# Designing a minibinder against a Cloacibacterium protein

The target is the Bypass of forespore C C-terminal domain-containing protein from Cloacibacterium.

Target sequence: MKKLIILFFSIFSLFSYSQEDFKKKIAQDACKCIGEIKLEKKSKEMMQMQLGLCFIKVSTPYKEQIKKEYGIDLSKDITNDEKMGELGEKLGILMVSECADTFINFVDQSGLADEYAQESSAQENSAEFMNGEITKIEKDAFVIFYLKGDNGILTRFYWISNVDSNIELEKKYQDLVGKKVNITYYSADIFDHKINDYRKVNILSMLKTE

Starting minibinder sequence: PPRKLTIREQIEAAARDPSKVTDDLRRITAWLLGQAAQAVVRFLASFGVDPGDADASIAATERFVNR

Backbone model:
């Protein structure tokens, strides 16, 4: 009995250590891989492919941990741009913590930040309106809608105040996953007590189902 | 009104304090990897490689990008 209990604790400790270590390991390996990308005379398509290869390559050894932690199955979800975008958000933020300079250099040198800025400007120039499909709803201090726009960009919208709608939104908002909607929004800085600073967020003002 | 922070400035702020990650930074990381994954998938489709086979996908793509 006593020897069996000791062996059980030892095995449990190894599992705990592996779980905590994989995120940092992925970020460190991604930083190294991306830092080795040679940017001279490469097309944006080639640089995108090299970036994608780096993330897939460094993530593959931890496929089971990624599935457990994030609910993403690399064997099945690699063709799902929403799920790969979710993984990219989570891992990219870890990269910022591990190697901000490497990430900045890639984004600046590749021209991909300019492409993102152009697509974001086009979205802003559509007059603080967006049409798309609700793909996810988070419930925290606020309800947050995730909307995949017609341009494929995934955007978060905070429900903070009264929202003009053609439905009883307060009663029916959870049914919106998978629905196409038209929204109006504005950007504003909100004070986040947890960080003692302001964060810029998109605030929902109108949501109408199609 | 304060000027909009550049992506560089947002990354630098988040590196100093991870709690300062902005929605813009979340969006660009999601967009970058989403676009990057689709580039890999399009390449694999042109060679008939199953994207669900991670080892084959890595090997095929590495040969291409290292040429």
């Amino acid at each position: 009995m006593k020897k069996l209990i000791i062996l059980f604790f030892s095995i449990f400790s190894l599992f705990s250590y592996s779980q905590e270590d994989f995120k940092k390991k992925i970020a460190q390996d991604a930083c190294k891989c991306i830092g080795e990308i040679k940017l001279e005379k490469k097309s944006k398509e080639m640089m995108q492919m090299q970036l994608g290869l780096c993330f897939i390559k460094v993530s593959t050894p931890y496929k089971e941990q990624i599935k457990k932690e994030y609910g993403i199955d690399l064997s099945k979800d690699i063709t799902n741009d929403e799920k790969m975008g979710e993984l990219g958000e989570k891992l990219g933020i870890l990269m910022v913590s591990e190697c901000a300079d490497t990430f900045i250099n890639f984004v600046d040198q590749s021209g991909l930040a300019d492409e993102y800025a152009q697509e974001s400007s086009a979205q802003e120039n559509s007059a603080e309106f967006m049409n798309g499909e609700i793909t996810k709803i988070e419930k925290d201090a606020f309800v947050i809608f995730y909307l995949k726009g017609d341009n494929g960009i995934l955007t978060r919208f905070y429900w903070i105040s009264n929202v003009d709608s053609n439905i009883e939104l307060e009663k029916k908002y959870q049914d919106l996953v998978g629905k196409k909607v038209n929204i109006t929004y504005y950007s504003a800085d909100i004070f986040d007590h947890k960080i003692n600073d302001y964060r810029k967020v998109n605030i929902l003002s109108m949501l109408k189902t199609e | 009104p304060p000027r909009k922070l550049t992506i560089r400035e947002q990354i630098e702020a988040a590196a100093r304090d991870p709690s300062k990650v902005t929605d813009d930074l979340r969006r660009i990381t999601a967009w970058l990897l989403g676009q990057a994954a689709q580039a890999v998938v399009r390449f694999l489709a042109s060679f008939g490689v199953d994207p669900g086979d991670a080892d084959a996908s890595i090997a095929a793509t590495e040969r291409f990008v290292n040429r």

All structures and outcomes described here are computed predictions, with no binding measurements behind them.

## 1. Ala39Asn/Thr61Tyr

The double mutation Ala39Asn/Thr61Tyr leaves predicted binding about the same. In the binder's helix 2, Ala39 rests against target Gln48 and Met49, which the more polar asparagine only grazes. In helix 3, tyrosine meets target Leu53 as threonine does, so the ring finds no additional partner. New contacts elsewhere, including binder Glu12 with target Ile104, bring no net benefit, and the starting design remains the current lead.

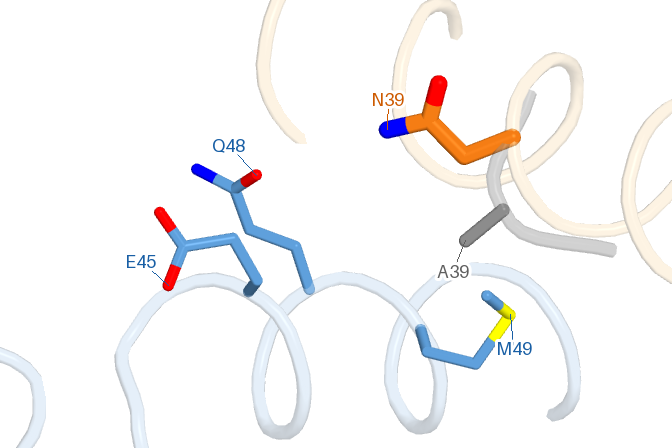
Ala39Asn is shown with the old side chain in gray, the new one in orange, and target Glu45, Gln48 and Met49 in blue. Dashes in these pictures mark polar contacts in a single prediction; the discussion ignores those that don't recur across predictions.

## 2. Glu62Leu

Glu62Leu produces neither a predicted gain nor a loss. This helix 3 position makes no consistent contact with the target as either glutamate or leucine, so the hydrophobic replacement presumably has nothing to bury itself against. The mutation is set aside.

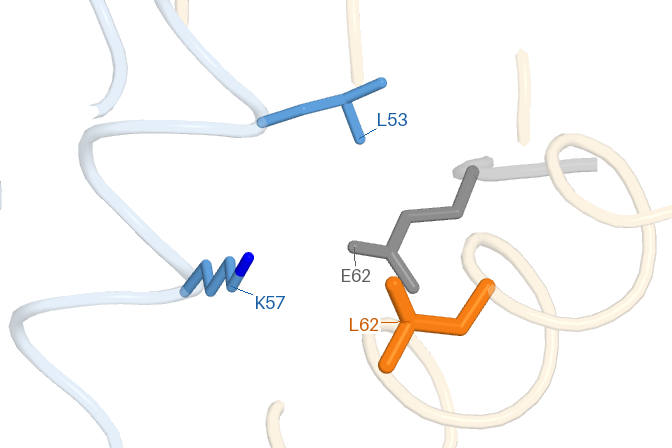
Glu62Leu is shown with target Leu53 and Lys57.

## 3. Thr29His

The Thr29His variant is a poorer predicted binder than the current lead. Thr29, in helix 2, lies against target Gly92 and Phe103. Histidine keeps both and adds target Ile93, but the salt bridge between binder Arg26 and target Glu89 disappears. A glycine lets a neighboring helix approach closely, and the bulky imidazole may disturb that fit. Threonine stays.

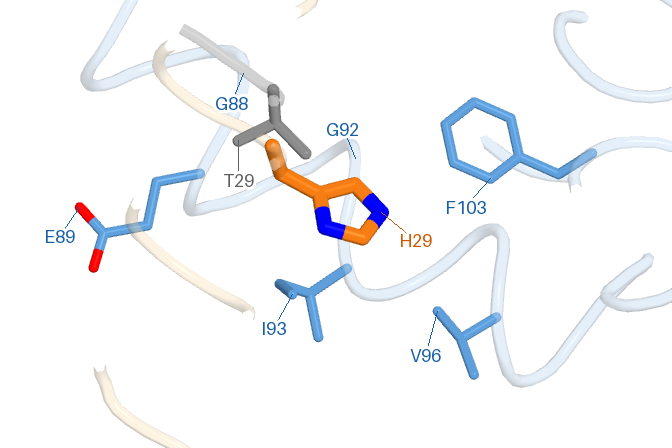
Thr29His appears among target residues including Glu89, Gly92, Ile93 and Phe103.

## 4. Ala14Ile

Ala14Ile is predicted to destabilize the complex. Ala14, in helix 1, makes only glancing contact with target Val96. The variant cannot be placed reliably on the target, so its contacts offer no explanation. A larger, β-branched side chain may crowd the interface or the binder's own core, and the current lead keeps alanine.

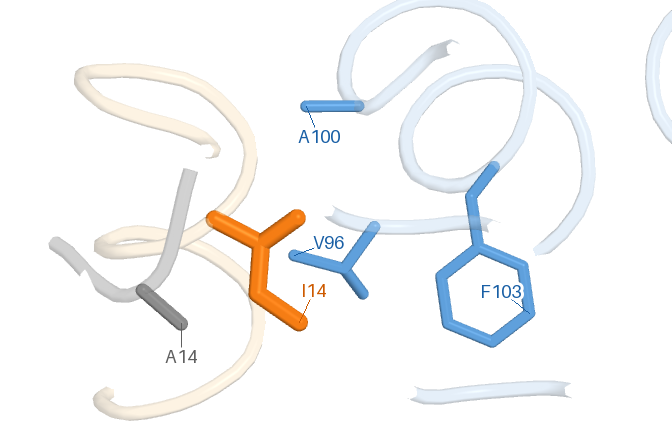
Ala14Ile is laid onto the earlier design's pose, beside target Val96, Ala100 and Phe103.

## 5. Ile28Phe

Ile28Phe gives a large predicted gain. Isoleucine at this helix 2 position contacts target Tyr116, whereas phenylalanine also reaches Val107 and Ala113. The longer, flat aromatic side chain probably covers a hydrophobic patch that isoleucine leaves partly open.

Other binder residues gain contacts as well: Glu12 with target Ile104, Trp31 with target Leu112, and Leu32 with target Leu51. Because the mutation is made alone, the improvement can be assigned to it. This variant becomes the current lead.

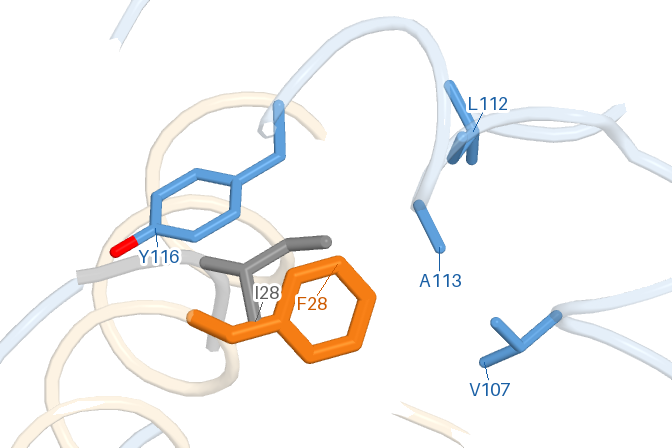
Ile28Phe is shown against target Val107, Leu112, Ala113 and Tyr116.

## 6. Ile7Leu/Val65Leu

By the score, Ile7Leu/Val65Leu is about level with the current lead. Ile7 in helix 1 sits against target Ala113 and Tyr116, which leucine merely brushes. Val65 in helix 3 contacts target Leu53 and Lys57, while its replacement only skims Gln50 and Lys57. Some packing by binder Ile11, Glu12 and Thr29 also goes. The interface seems to tolerate this loosening, but neither mutation is kept.

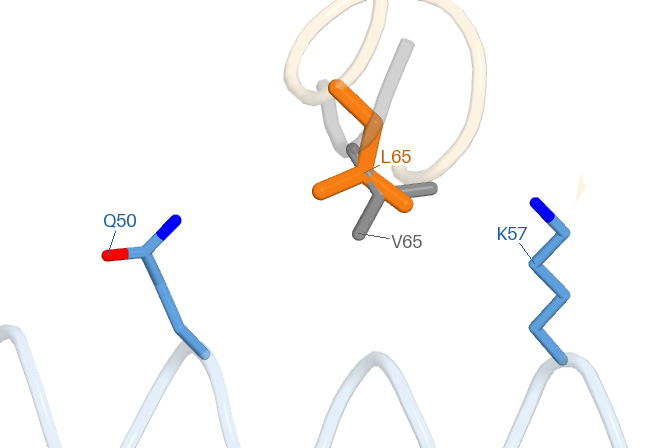
Val65Leu is shown near target Gln50 and Lys57, with the old binder laid onto the new pose.

## 7. Ile11Val

Ile11Val is expected to have little effect on affinity. Although one carbon smaller, valine reaches from helix 1 to the same target residues: Val96, Ala100, Phe103 and Ile104. Nearby, target Phe103 loses its contact with binder Thr29 and gains one with Phe28. Either branched hydrophobic residue appears to suit this nonpolar patch, and isoleucine is retained.

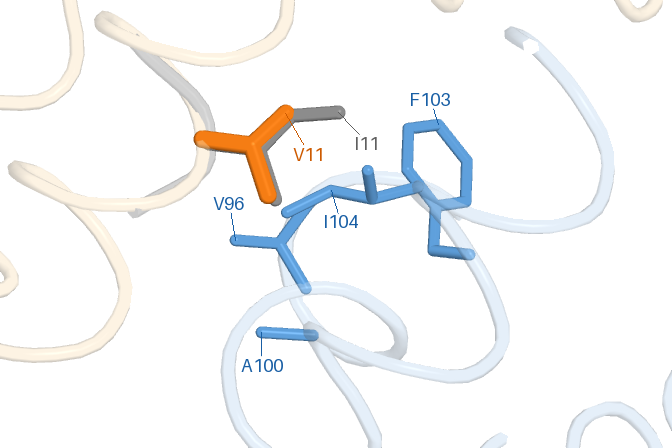
Ile11Val faces target Val96, Ala100, Phe103 and Ile104.

## 8. Glu62Met

With Glu62Met, the predicted stability of the complex is essentially unchanged. In the current lead, Glu62 lightly touches target Thr60, whereas methionine lies against target Lys57. Contact with a flexible lysine may be worth little. As with leucine earlier, a hydrophobic residue here offers no advantage and is not carried forward.

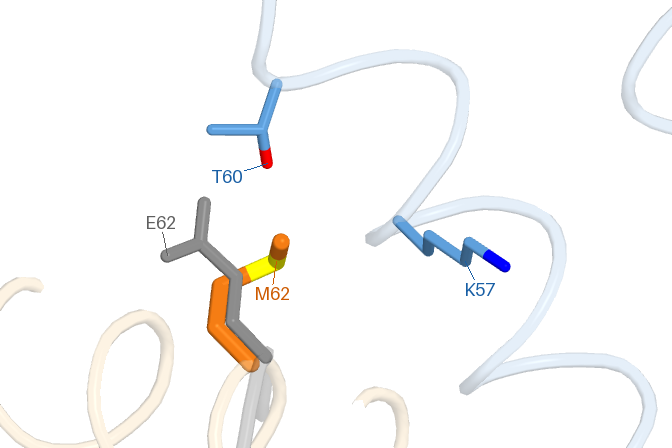
Glu62Met is drawn with target Lys57 and Thr60.

## 9. Gly34Asn

Gly34Asn is neutral by the score. Gly34 in helix 2 is just within reach of target Asp81, Met84 and Gly85, and asparagine makes firmer contact with Asp81. Binder Thr29 gains a hydrogen bond to the backbone of target Gly88, but binder Gln38 loses its packing against Asp81, and helix 3 sheds contacts too. These changes may cancel, and the current lead stands.

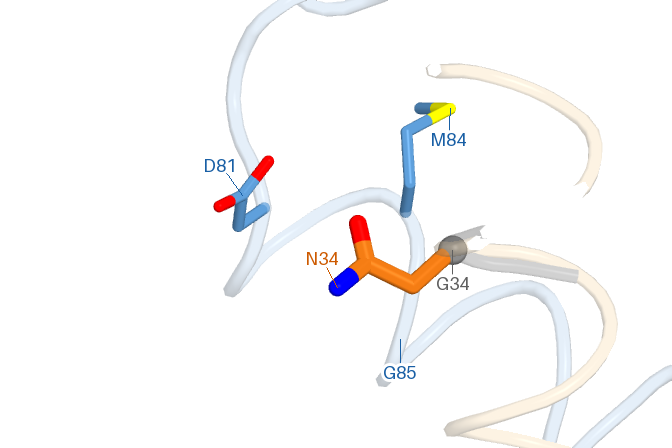
Gly34Asn appears beside target Asp81, Met84 and Gly85.

## 10. Phe47Gln

The Phe47Gln variant is far superior by the score. Neither side chain at this helix 2 position has a persistent target contact, so direct interactions do not explain the result. The differences lie elsewhere: binder Pro51, Ala54 and Ile58 gain contacts with target Ile78, Thr60 and Lys57, respectively, while binder Val40, Thr61 and Val65 give up some packing.

One possibility is that exchanging an aromatic ring for a polar, helix-compatible side chain lets the following loop and helix 3 settle differently. Gln47 joins Phe28 in the current lead.

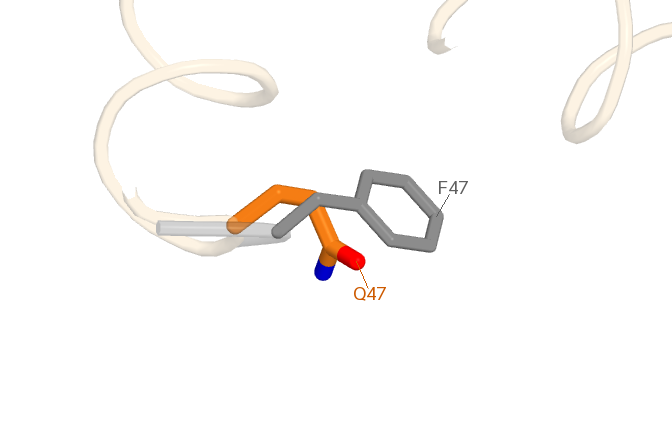
Phe47Gln is shown with no target residue close enough to be drawn.

## 11. Val21Phe

Val21Phe makes no appreciable difference to predicted binding. From a binder loop, valine touches target Ile93, and phenylalanine extends to Gly92 and Val96 as well. Among other shifts, however, binder Leu25 loses its own contact with Ile93. The ring may largely replace packing that a neighbor already supplies, and it is not adopted.

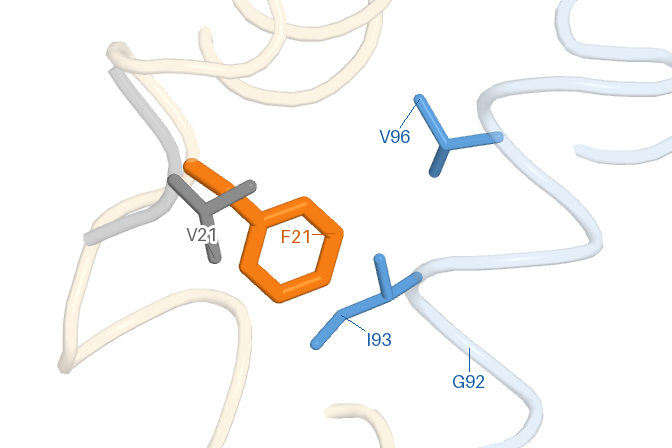
Val21Phe is shown with target Gly92, Ile93 and Val96.

## 12. Ala39Met/Ala54Leu

Together, the mutations Ala39Met/Ala54Leu are expected to enhance affinity. Met39 preserves the contacts with target Gln48 and Met49 and extends to Glu45. In helix 3, Leu54 keeps target Thr60 and adds Leu74 and Ser75. The backbone of binder Gly52 also forms a hydrogen bond to target Ser75, although binder Trp31 loses its hydrogen bond and packing with target Glu119.

Both longer nonpolar side chains plausibly cover surface that alanine cannot reach, but neither is tested alone, so the credit belongs to the pair. Both enter the current lead.

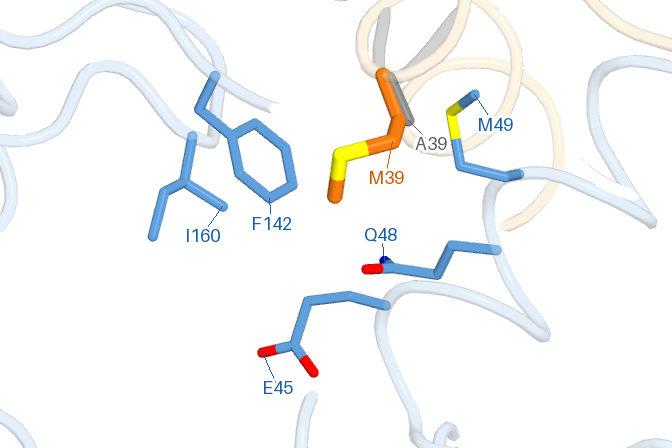
Ala39Met is shown with target residues including Glu45, Gln48 and Met49, with the old binder laid onto the new pose.

## 13. Thr29Val/Val40Asp

Thr29Val/Val40Asp yields a predicted binder comparable to the current lead. Val29 retains target Gly92 and Phe103 and adds Glu89 and Ile93. Unlike histidine, valine has nearly the shape of threonine, which may be why it fits.

In helix 2, Asp40 keeps target Met49 and Gly52 but trades contact with Ile56 for a hydrogen bond to the backbone of Leu53. That bond may partly repay the cost of placing a charge on a nonpolar surface, though opposing effects of the two mutations cannot be excluded. Neither is retained.

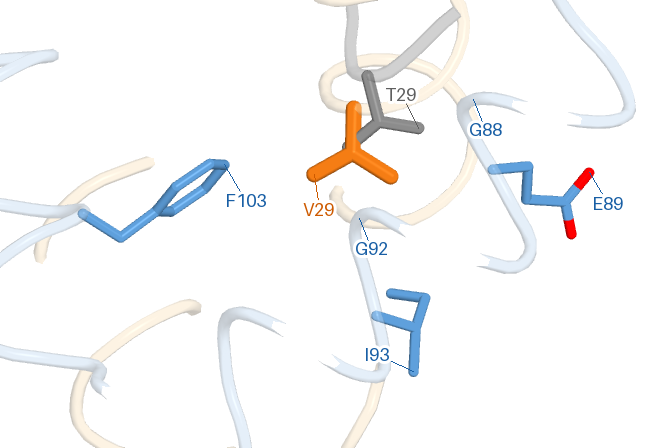
Thr29Val sits among target Gly88, Glu89, Gly92, Ile93 and Phe103.

## 14. Ala36Tyr

Ala36Tyr results in a predicted loss. Ala36, in the middle of helix 2, fits against target Leu51. Tyrosine instead contacts target Met49, Gly52, Leu53 and Ile56, and the binder shifts position. Binder Leu33 loses target Leu51 and Leu91, and binder Ala37 loses target Phe55.

New interactions near the binder's N terminus, including a salt bridge from Lys4 to target Asp189, do not make up the difference. The ring is probably too large for this closely packed site, so alanine remains.

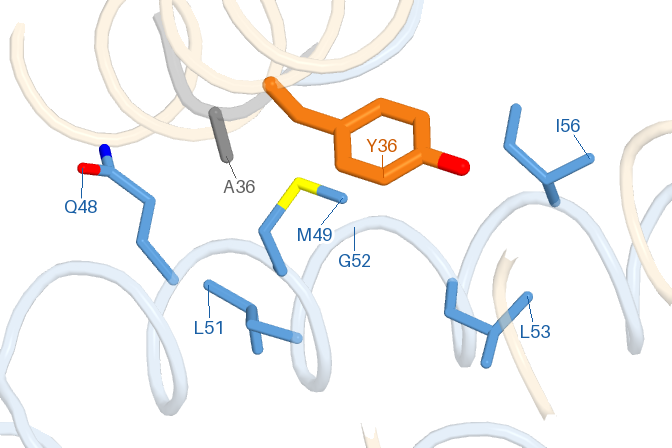
Ala36Tyr is drawn with target Gln48, Met49, Leu51, Gly52, Leu53 and Ile56.

## 15. Leu33Val/Val40Lys

The Leu33Val/Val40Lys variant is inferior to the current lead by the score. Leu33 in helix 2 spans target Leu51, Phe55, Gly88 and Leu91, while the shorter valine holds only Phe55 and Gly88. Val40 rests on target Met49, Gly52 and Ile56, whereas lysine makes only marginal contact with Met49 and Ile56. Binder Ala36 and Ala37 also lose packing.

Thinner hydrophobic contact along helix 2 is a likely cause, but the loss cannot be divided between the mutations. Both are discarded.

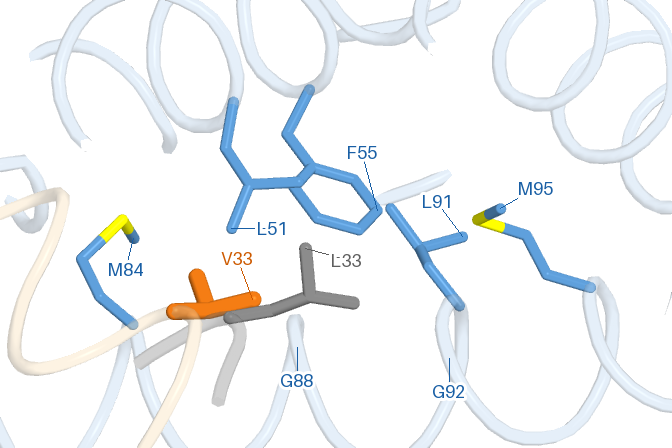
Leu33Val is shown among target residues including Leu51, Phe55, Gly88 and Leu91.

## The final design and the target's preferences

The best design overall is variant 12, which carries Ile28Phe/Ala39Met/Phe47Gln/Ala54Leu. It is a far better predicted binder than the starting design, and its interface is modelled with confidence.

Final sequence: PPRKLTIREQIEAAARDPSKVTDDLRRFTAWLLGQAAQMVVRFLASQGVDPGDLDASIAATERFVNR

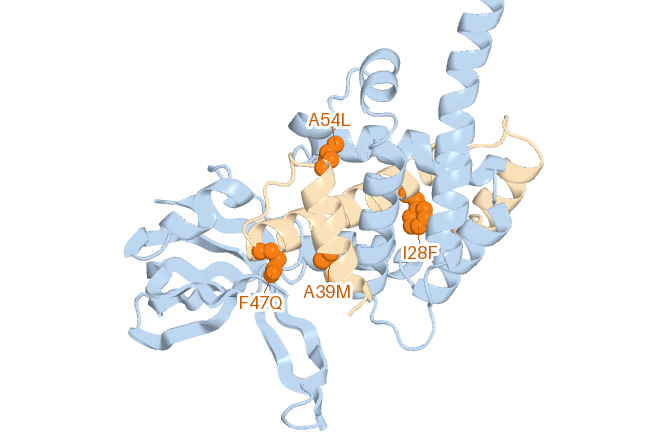
The final complex is shown with the target in pale blue, the binder in pale orange, and side chains that differ from the start as orange spheres.

The predictions favor a largely hydrophobic interface centered on the binder's helix 2. They prefer an aromatic residue at position 28 against target Val107, Ala113 and Tyr116, supported by binder Trp31 and Leu32, with the reach of leucine at 33 for target Leu51, Phe55 and Leu91. Compact residues suit binder positions 14, 29 and 36, and either isoleucine or valine serves at 11. Around this core, binder Arg8, Arg26 and Glu62 form modelled salt bridges with target Asp108, Glu89 and Lys57, respectively.

The predictions also favor binder Met39 and Leu54 as a pair, and glutamine over phenylalanine at 47, although that residue has no steady target contact. They argue against added bulk at 14, 29 or 36, and against combining a shorter residue at 33 with lysine at 40. Extra local contacts, as seen at 21, 34 and 62, are not enough on their own to raise predicted affinity.